The nanobody covers a patch of the Holliday junction resolvase RecU from Entomoplasmatales that spans the N-terminal loop, the following helix, and nearby strands and loops.

Target: MIPLKNKGMFLETILNITNKKYNDENICLVNKIPTNFKILSNEFSDKRTFVFDQNYNCDYIGVYKGEYIEFEAKETSKKYFDFNLIRNNQNEKMQKVNNYGGLSFLIIYFSEFETYFLADYISVKQWVFNNKKRVPYEWFTKFAYEIFLSSDLKLDYLKGINNILKK

Starting nanobody: QVQLVESGGGLVQAGGSLRLSCAASGSTLGGGPPGWYRQAPGKERELVAAILGKGGRTYYADSVKGRFTISRDNAKNTVYLQMNSLKPEDTAVYYCAAHLGDDVNDYWGQGTQVTVSS

Computed backbone of the complex, before any changes:
């Protein structure tokens, strides 16, 4: 029997718990965007075809202190983050969010080091443009903001946002 | 073949104890946080306990704090849930989830039934 396999279930669980806590504390509103399908018309068939909507953006959107935010949450077992894990439509949307005055960022979990980082999306993209698609763990230790998971499953990522906003 | 196999469930009277085991086979437990989830009939699956890192920090749902203990034995590739002072409300199918090897996806066992009679 092939084992069941689900992508990123724990990271999603802690973010859902965290975002609920932030809302309950009246601090910010952040929601996960559900995966949706588009219906494609077929002129020659009675059946409808469903595909993933390529225009869906980051996993999470919200508002904090009047700031529009969007982010992706990713995990890696490697000593680097592969920028190719961010889909082209997600890259396009995160760039537009920043162009329009919003904030887009990444939350990356490095399982080998058991560390979480919040990184400004534009900073990561600029490094990739000037270097390679594999962003080393060392880059995150120097230029991203380390965030911490509490024993009640609150990931304190708003501290990372505050750091970005005060720069 | 790579999989997680749960065992140790069964029928127990209220106040009793059970120890659930979740053994990895075909690979080793990975670096991500392993956890136990449960699902009672008609309810959503909930996270019961997790090991948050190699330093042994743990999470427990409020409903099980002080009664349940999660642990892991890396030499045996196994995650345990010691369940004490069981209540009828603990009746559910219990699932373990963990990373295996270098894969950052969660693997799930098929579940083990725990039934607590009054």
């Amino acid at each position: 029997m092939i084992p069941l396999k689900n992508k990123g279930m724990f990271l999603e669980t802690i973010l859902n718990i965290t975002n609920k806590k932030y809302n309950d504390e009246n601090i910010c509103l952040v929601n996960k965007i559900p995966t949706n399908f588009k219906i494609l018309s077929n002129e020659f068939s009675d059946k409808r075809t469903f595909v993933f909507d390529q225009n869906y953006n980051c996993d999470y959107i919200g508002v904090y202190k009047g700031e529009y935010i969007e982010f992706e949450a990713k995990e890696t077992s490697k000593k680097y983050f592969d920028f190719n894990l961010i889909r082209n439509n997600q890259n396009e949307k995160m760039q537009k969010v920043n162009n329009y005055g919003g904030l887009s960022f990444l939350i990356i979990y490095f399982s080998e080091f058991e560390t979480y980082f919040l990184a400004d999306y534009i900073s990561v993209k600029q490094w990739v443009f000037n270097n390679k698609k594999r962003v080393p763990y060392e880059w995150f230790t120097k230029f991203a903001y380390e965030i911490f998971l509490s024993s009640d499953l609150k990931l304190d990522y708003l501290k990372g946002i505050n750091n970005i906003l005060k720069k | 073949q790579v999989q997680l196999v749960e065992s140790g469930g069964g029928l127990v009277q209220a106040g009793g104890s059970l120890r659930l085991s979740c053994a990895a086979s075909g690979s080793t437990l990975g670096g991500g946080p392993p956890g136990w989830y449960r699902q009672a009939p008609g309810k959503e699956r909930e996270l019961v306990a997790a090991i948050l890192g190699k330093g042994g920090r743990t999470y427990y749902a409020d409903s099980v704090k002080g009664r349940f203990t999660i642990s892991r034995d890396n030499a045996k590739n196994t995650v345990y849930l010691q369940m004490n002072s069981l209540k009828p409300e603990d009746t559910a199918v219990y699932y373990c989830a963990a990373h295996l090897g270098d894969d950052v996806n969660d693997y799930w066992g098929q579940g083990t039934q725990v039934t607590v009679s009054s």

Numbering is sequential along each chain, not by an antibody scheme, and all substitutions are in the nanobody. Every structure here is predicted, and statements about binding come from assessing those modelled interfaces, not from experiment. Each variant is built on and compared with the working design, the best so far.

## Variant 1

Tyr59→Ser in CDR2 comes with Val104→Ile in CDR3. Tyr59 rests on target Asp152 and Leu153, and Val104 on target Glu75, Thr76 and Ser77. Predicted binding is reduced. No reliable pose emerges, and either substitution could be responsible.

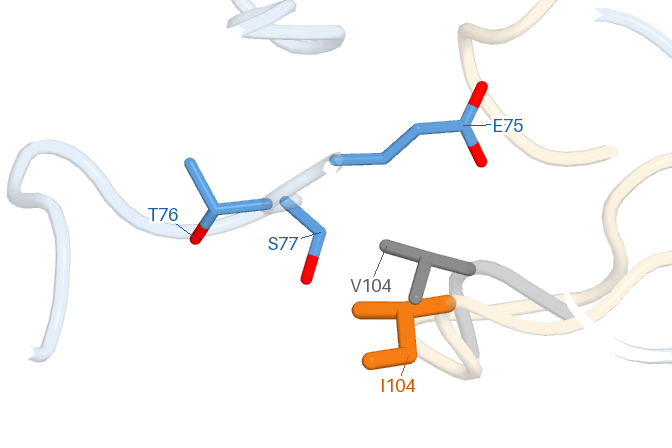
Val104→Ile overlaid on the earlier pose near target Glu75, Thr76 and Ser77, with the old side chain gray, the new one orange and target residues blue. Only one of the repeated predictions is pictured each time, with dashes for its possible hydrogen bonds; a bond that most other predictions lack is treated as absent in the text.

## Variant 2

Val104→Asn joins Tyr107→Ile, replacing CDR3 residues that lie against target residues 75–77 and Lys5, respectively. The pair is predicted to be damaging. The model cannot place the nanobody with confidence, and the two effects are inseparable.

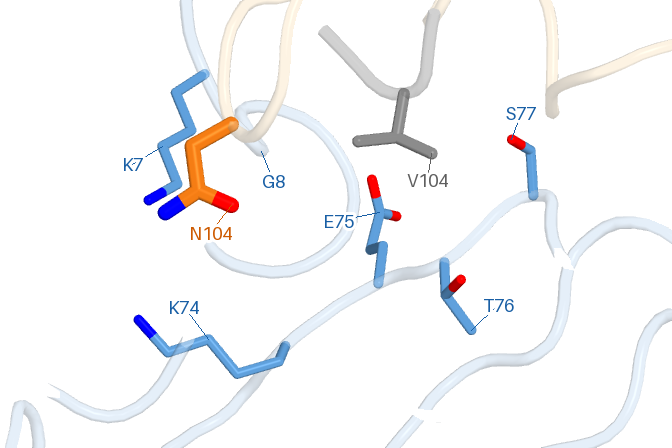
Val104→Asn overlaid on the earlier pose near target Lys7, Glu75 and Ser77.

## Variant 3

Tyr107→Asn alone removes the ring lying against target Lys5. This variant is less likely to bind, by the model. Its pose is uncertain; a short amide probably cannot replace the broad surface that tyrosine offers lysine's hydrocarbon stem.

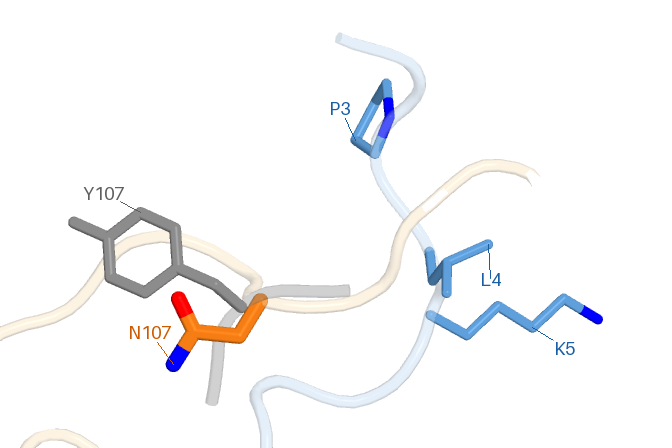
Tyr107→Asn with target Pro3, Leu4 and Lys5.

## Variant 4

Thr58→Ile in CDR2 and Asp103→Ser in CDR3 alter residues that only graze target Ser151 and Lys5, respectively. Together they are expected to reduce affinity. The pose becomes unreliable, which such marginal contacts do not explain.

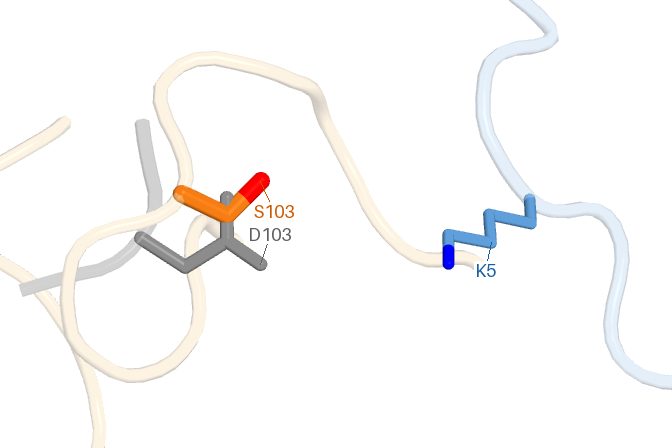
Asp103→Ser with target Lys5.

## Variant 5

Pro33→Ile in CDR1 accompanies Asn105→Pro in CDR3. Pro33 sits against target Phe10 and Tyr109, and Asn105 against target Lys7. Predicted binding is reduced, with no settled pose. Removing one proline or adding another could each reshape a loop.

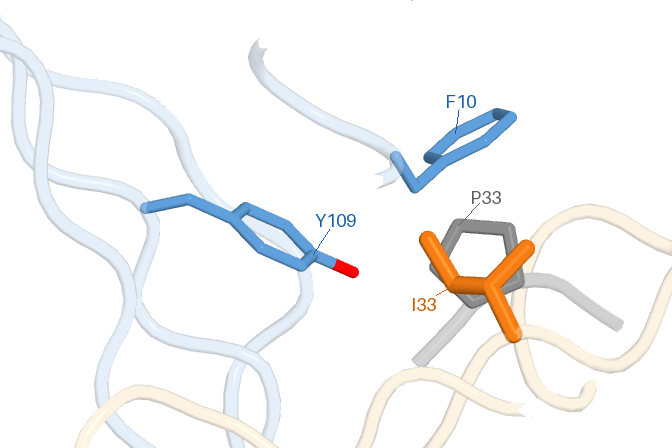
Pro33→Ile with target Phe10 and Tyr109.

## Variant 6

Asp106→Pro replaces a CDR3 residue that pairs backbone to backbone with target Asn6 and hydrogen-bonds to the backbone of target Met9 and Phe10. The substitution is predicted to be damaging, and the complex is poorly defined. Proline lacks both a backbone NH and the carboxylate that probably caps the start of the target helix.

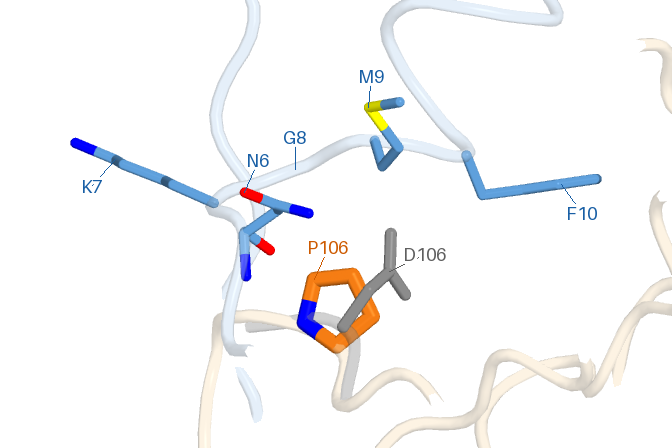
Asp106→Pro overlaid on the earlier pose near target Asn6, Met9 and Phe10.

## Variant 7

Asn105→Glu puts a negative charge where asparagine leans on target Lys7. Predicted binding is essentially unchanged, so the working design keeps Asn105. Glutamate retains that contact and adds a salt bridge to target Lys5, whose benefit may be offset by the cost of shedding water.

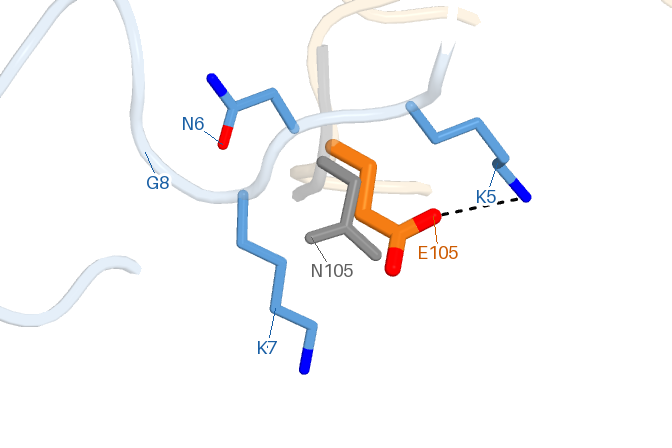
Asn105→Glu with target Lys5 and Lys7.

## Variant 8

Leu52→Gln makes a CDR2 position polar where leucine nestles against target Leu149, Ser151 and Leu153. The substitution is expected to enhance affinity and enters the working design.

Gln52 lies against target Glu114 instead. Nanobody Leu47 gains contact with target Ile17 and Leu153, and nanobody Ala50 with target Phe10. Hydrogen bonds from nanobody Arg57 and Asp106 to the backbones of target Leu149 and Met9, respectively, disappear. The gain may come from the nanobody reseating, with better hydrophobic packing nearby.

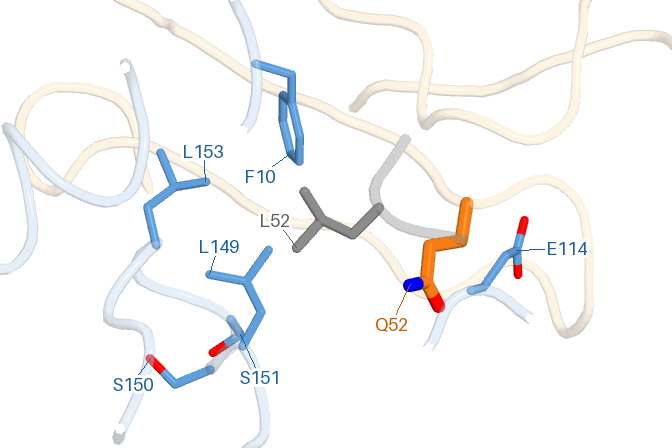
Leu52→Gln with target Glu114, Leu149, Ser151 and Leu153.

## Variant 9

Gly32→Asn adds a side chain where CDR1 only brushes target Tyr109 and Ser111. This variant is more likely to bind, by the model, and becomes the working design. Asn32 hydrogen-bonds to target Glu75, plausibly anchoring a glycine-rich loop.

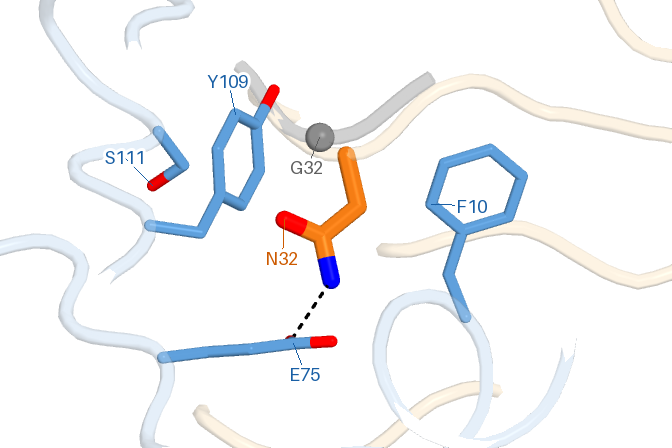
Gly32→Asn with target Glu75, Tyr109 and Ser111.

## Variant 10

Asp106→Leu changes the residue whose backbone still pairs with target Asn6. Predicted binding is greatly reduced, and no dependable pose remains. Leucine keeps the backbone NH, so this result and the proline one together suggest that the aspartate side chain itself matters.

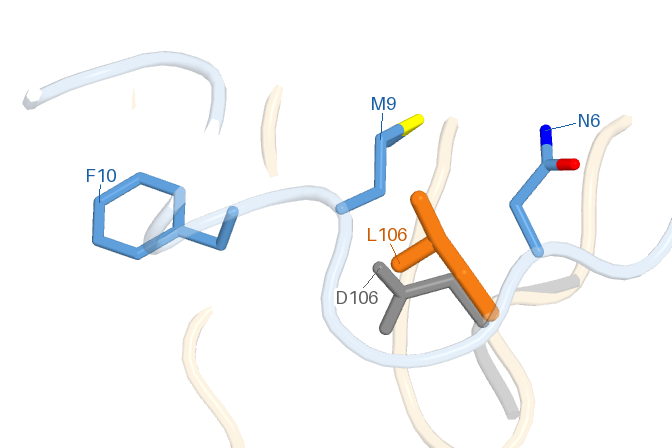
Asp106→Leu overlaid on the earlier pose near target Asn6, Met9 and Phe10.

## Variant 11

Gln52→Leu restores the starting residue where glutamine now hydrogen-bonds to target Tyr109 and contacts target Glu114. The reversal is predicted to be highly damaging, leaving the pose unresolved. Leucine cannot form that hydrogen bond, and its original fit may be unavailable with Asn32 in the nanobody.

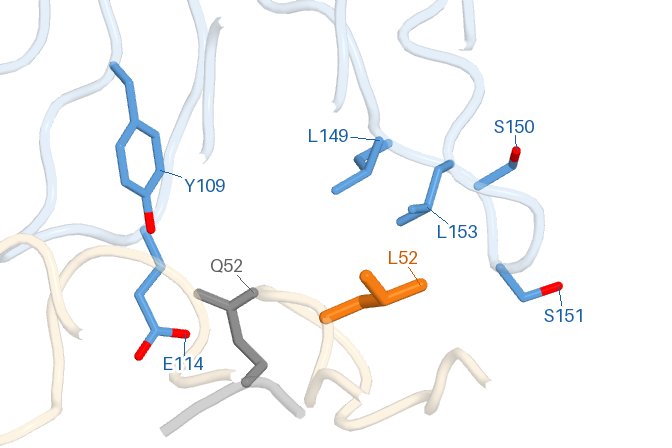
Gln52→Leu with target Tyr109, Glu114 and Leu153.

## Variant 12

Gln52→Leu is combined with Gly55→Arg in CDR2. Gln52 engages target Tyr109 and Glu114, while Gly55 has no consistent partner. The combination is expected to reduce affinity sharply. Again there is no trustworthy pose; leucine alone does comparable harm, and arginine offers no rescue.

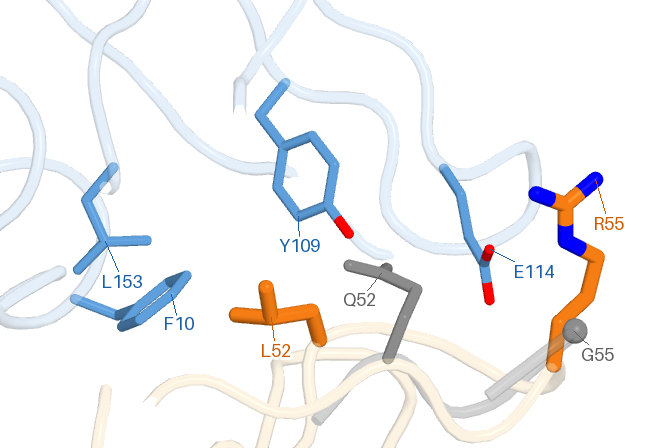
Gln52→Leu and Gly55→Arg with target Phe10, Tyr109, Glu114 and Leu153.

## Variant 13

Tyr59→His shrinks the ring that now spreads over target Leu149, Ser150, Ser151 and Leu153. By the model, this variant is much less likely to bind. Its placement is uncertain, and the smaller, more polar ring may cover this loop poorly.

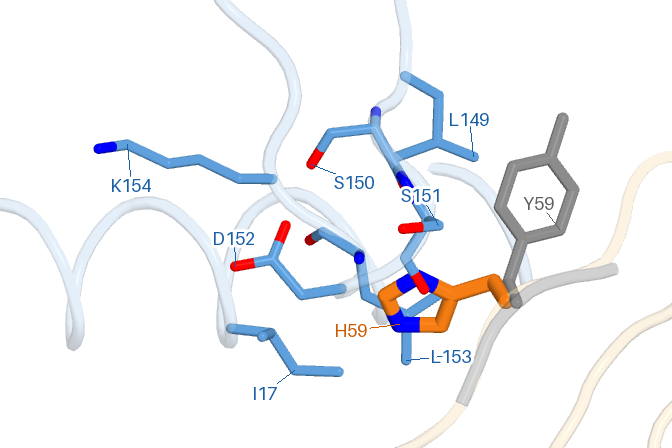
Tyr59→His overlaid on the earlier pose near target residues Leu149 to Lys154.

## Variant 14

Gly31→Thr in CDR1 and Gly53→Tyr in CDR2 add bulk at the rim. Both glycines skim target Glu114, and Gly31 also target Tyr109 and Ser111. Predicted binding is severely reduced, with no convincing pose. Either side chain might crowd the target or strain its own loop.

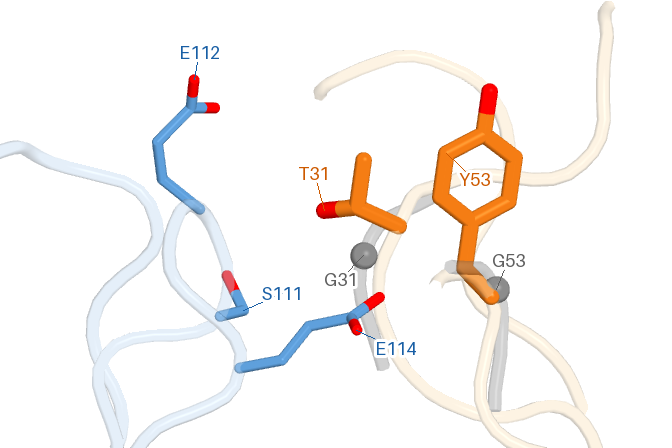
Gly31→Thr and Gly53→Tyr overlaid on the earlier pose near target Ser111, Glu112 and Glu114.

## Variant 15

Gly55→Arg alone alters a position with no lasting target contact. It is predicted to be damaging. Arginine hardly reaches target Glu114. Nanobody Asn32 gains contact with target Phe10, but nanobody Leu47 loses target Ile17, Tyr107 loses target Lys5, and Trp108 loses its backbone bond to target Leu4. A reshaped CDR2 turn may be shifting the whole nanobody.

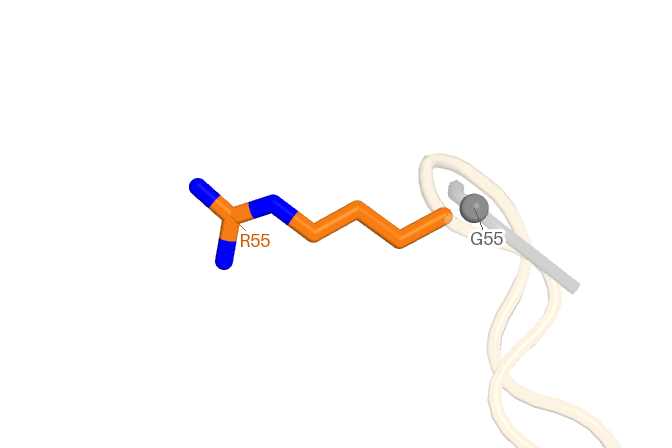
Gly55→Arg, with no target residue near enough to draw.

## Variant 16

Gly31→Leu and Pro33→Tyr enlarge two CDR1 residues. Gly31 lightly touches target Tyr109, Ser111 and Glu114, and Pro33 rests on target Phe10. The pair is expected to reduce affinity greatly. No firm pose appears; crowding is plausible, though neither substitution can be singled out.

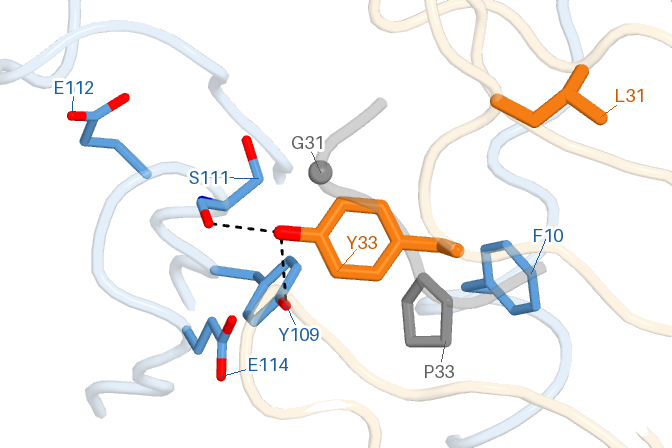
Gly31→Leu and Pro33→Tyr with target Phe10, Tyr109, Ser111 and Glu114.

## Variant 17

Val104→Ser comes with Asn105→Tyr. By now Val104 only grazes target Lys7 and Gly8, and Asn105 lies against target Lys5. The pair is predicted to be advantageous and is carried forward.

Ser104 makes only faint contact with target Lys7, while Tyr105 packs against both target Lys5 and Lys7. An aromatic ring suits lysine's long stem and charged tip, but the improvement cannot be assigned to either substitution alone.

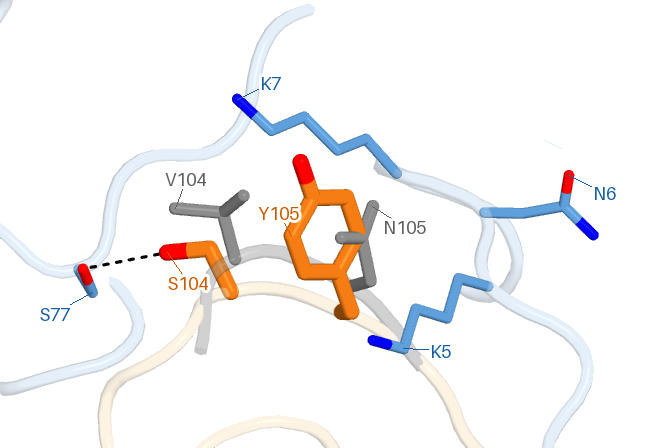
Val104→Ser and Asn105→Tyr with target Lys5, Asn6, Lys7 and Ser77.

## Variant 18

Tyr59→Gly removes the side chain covering target Leu149, Ser150, Ser151 and Leu153. Predicted binding is reduced.

Gly59 scarcely meets that loop. Nanobody Leu47 loses target Phe10, and Gln52 loses target Tyr109 and Glu114. New contacts from nanobody Pro33, Arg57 and Ser104 to target Tyr109, Phe148 and Gly8, respectively, apparently do not compensate. The tyrosine probably helps seat the neighboring residues too.

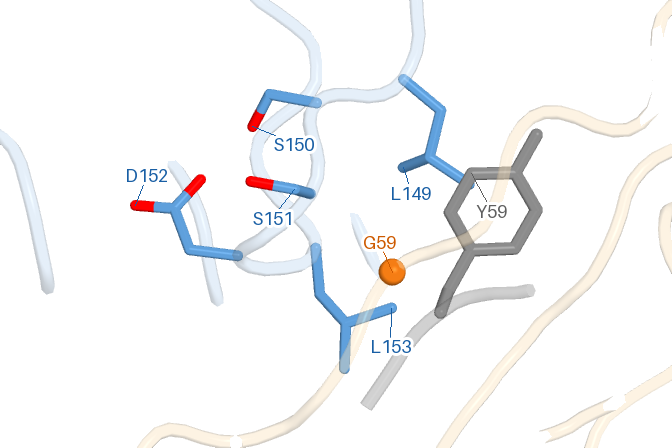
Tyr59→Gly with target residues Leu149 to Leu153.

## The final design and the target's preferences

The best design overall is variant 17, carrying Gly32→Asn, Leu52→Gln, Val104→Ser and Asn105→Tyr. It is far more likely to bind than the starting nanobody, by the model, although confidence in its interface is only moderate.

Final nanobody: QVQLVESGGGLVQAGGSLRLSCAASGSTLGGNPPGWYRQAPGKERELVAAIQGKGGRTYYADSVKGRFTISRDNAKNTVYLQMNSLKPEDTAVYYCAAHLGDDSYDYWGQGTQVTVSS

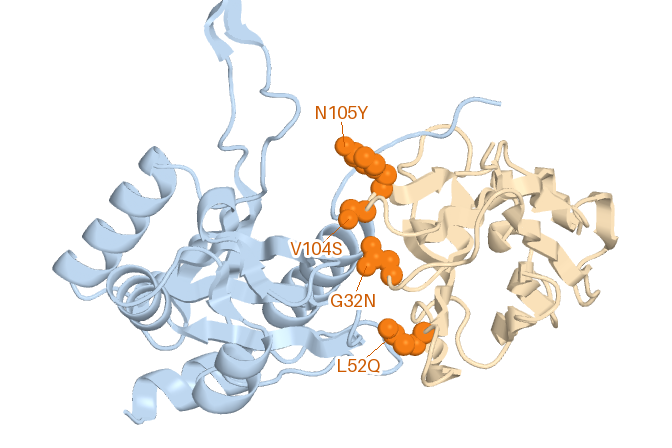
The final complex, with the target pale blue, the nanobody pale orange and side chains that differ from the start as orange spheres.

The predictions favor a hydrophobic center, with nanobody Pro33, Leu47 and Ala50 on target Phe10, and Tyr37 and Trp108 on target Met9, though none of these is tested alone. Beside it, they favor amides facing polar groups: nanobody Asn32 bonds to target Glu75, and Gln52 to target Tyr109 and Glu114.

Along the target's N-terminal loop, the model prefers nanobody Asp106, which bonds to the backbone of target Asn6 and Met9, and Tyr107 against target Pro3 and Lys5. Nanobody Tyr105, in company with Ser104, covers target Lys5 and Lys7. Across the interface, nanobody Tyr59 is the preferred cover for target residues 149–153.

In the nanobody, the predictions argue against returning to leucine at 52, shrinking Tyr59 or Tyr107, making Asp106 nonpolar and placing arginine at 55. Added bulk at 31, 33 and 53 is also disfavored, though only on evidence from paired substitutions, and a salt bridge from 105 brings no clear predicted gain.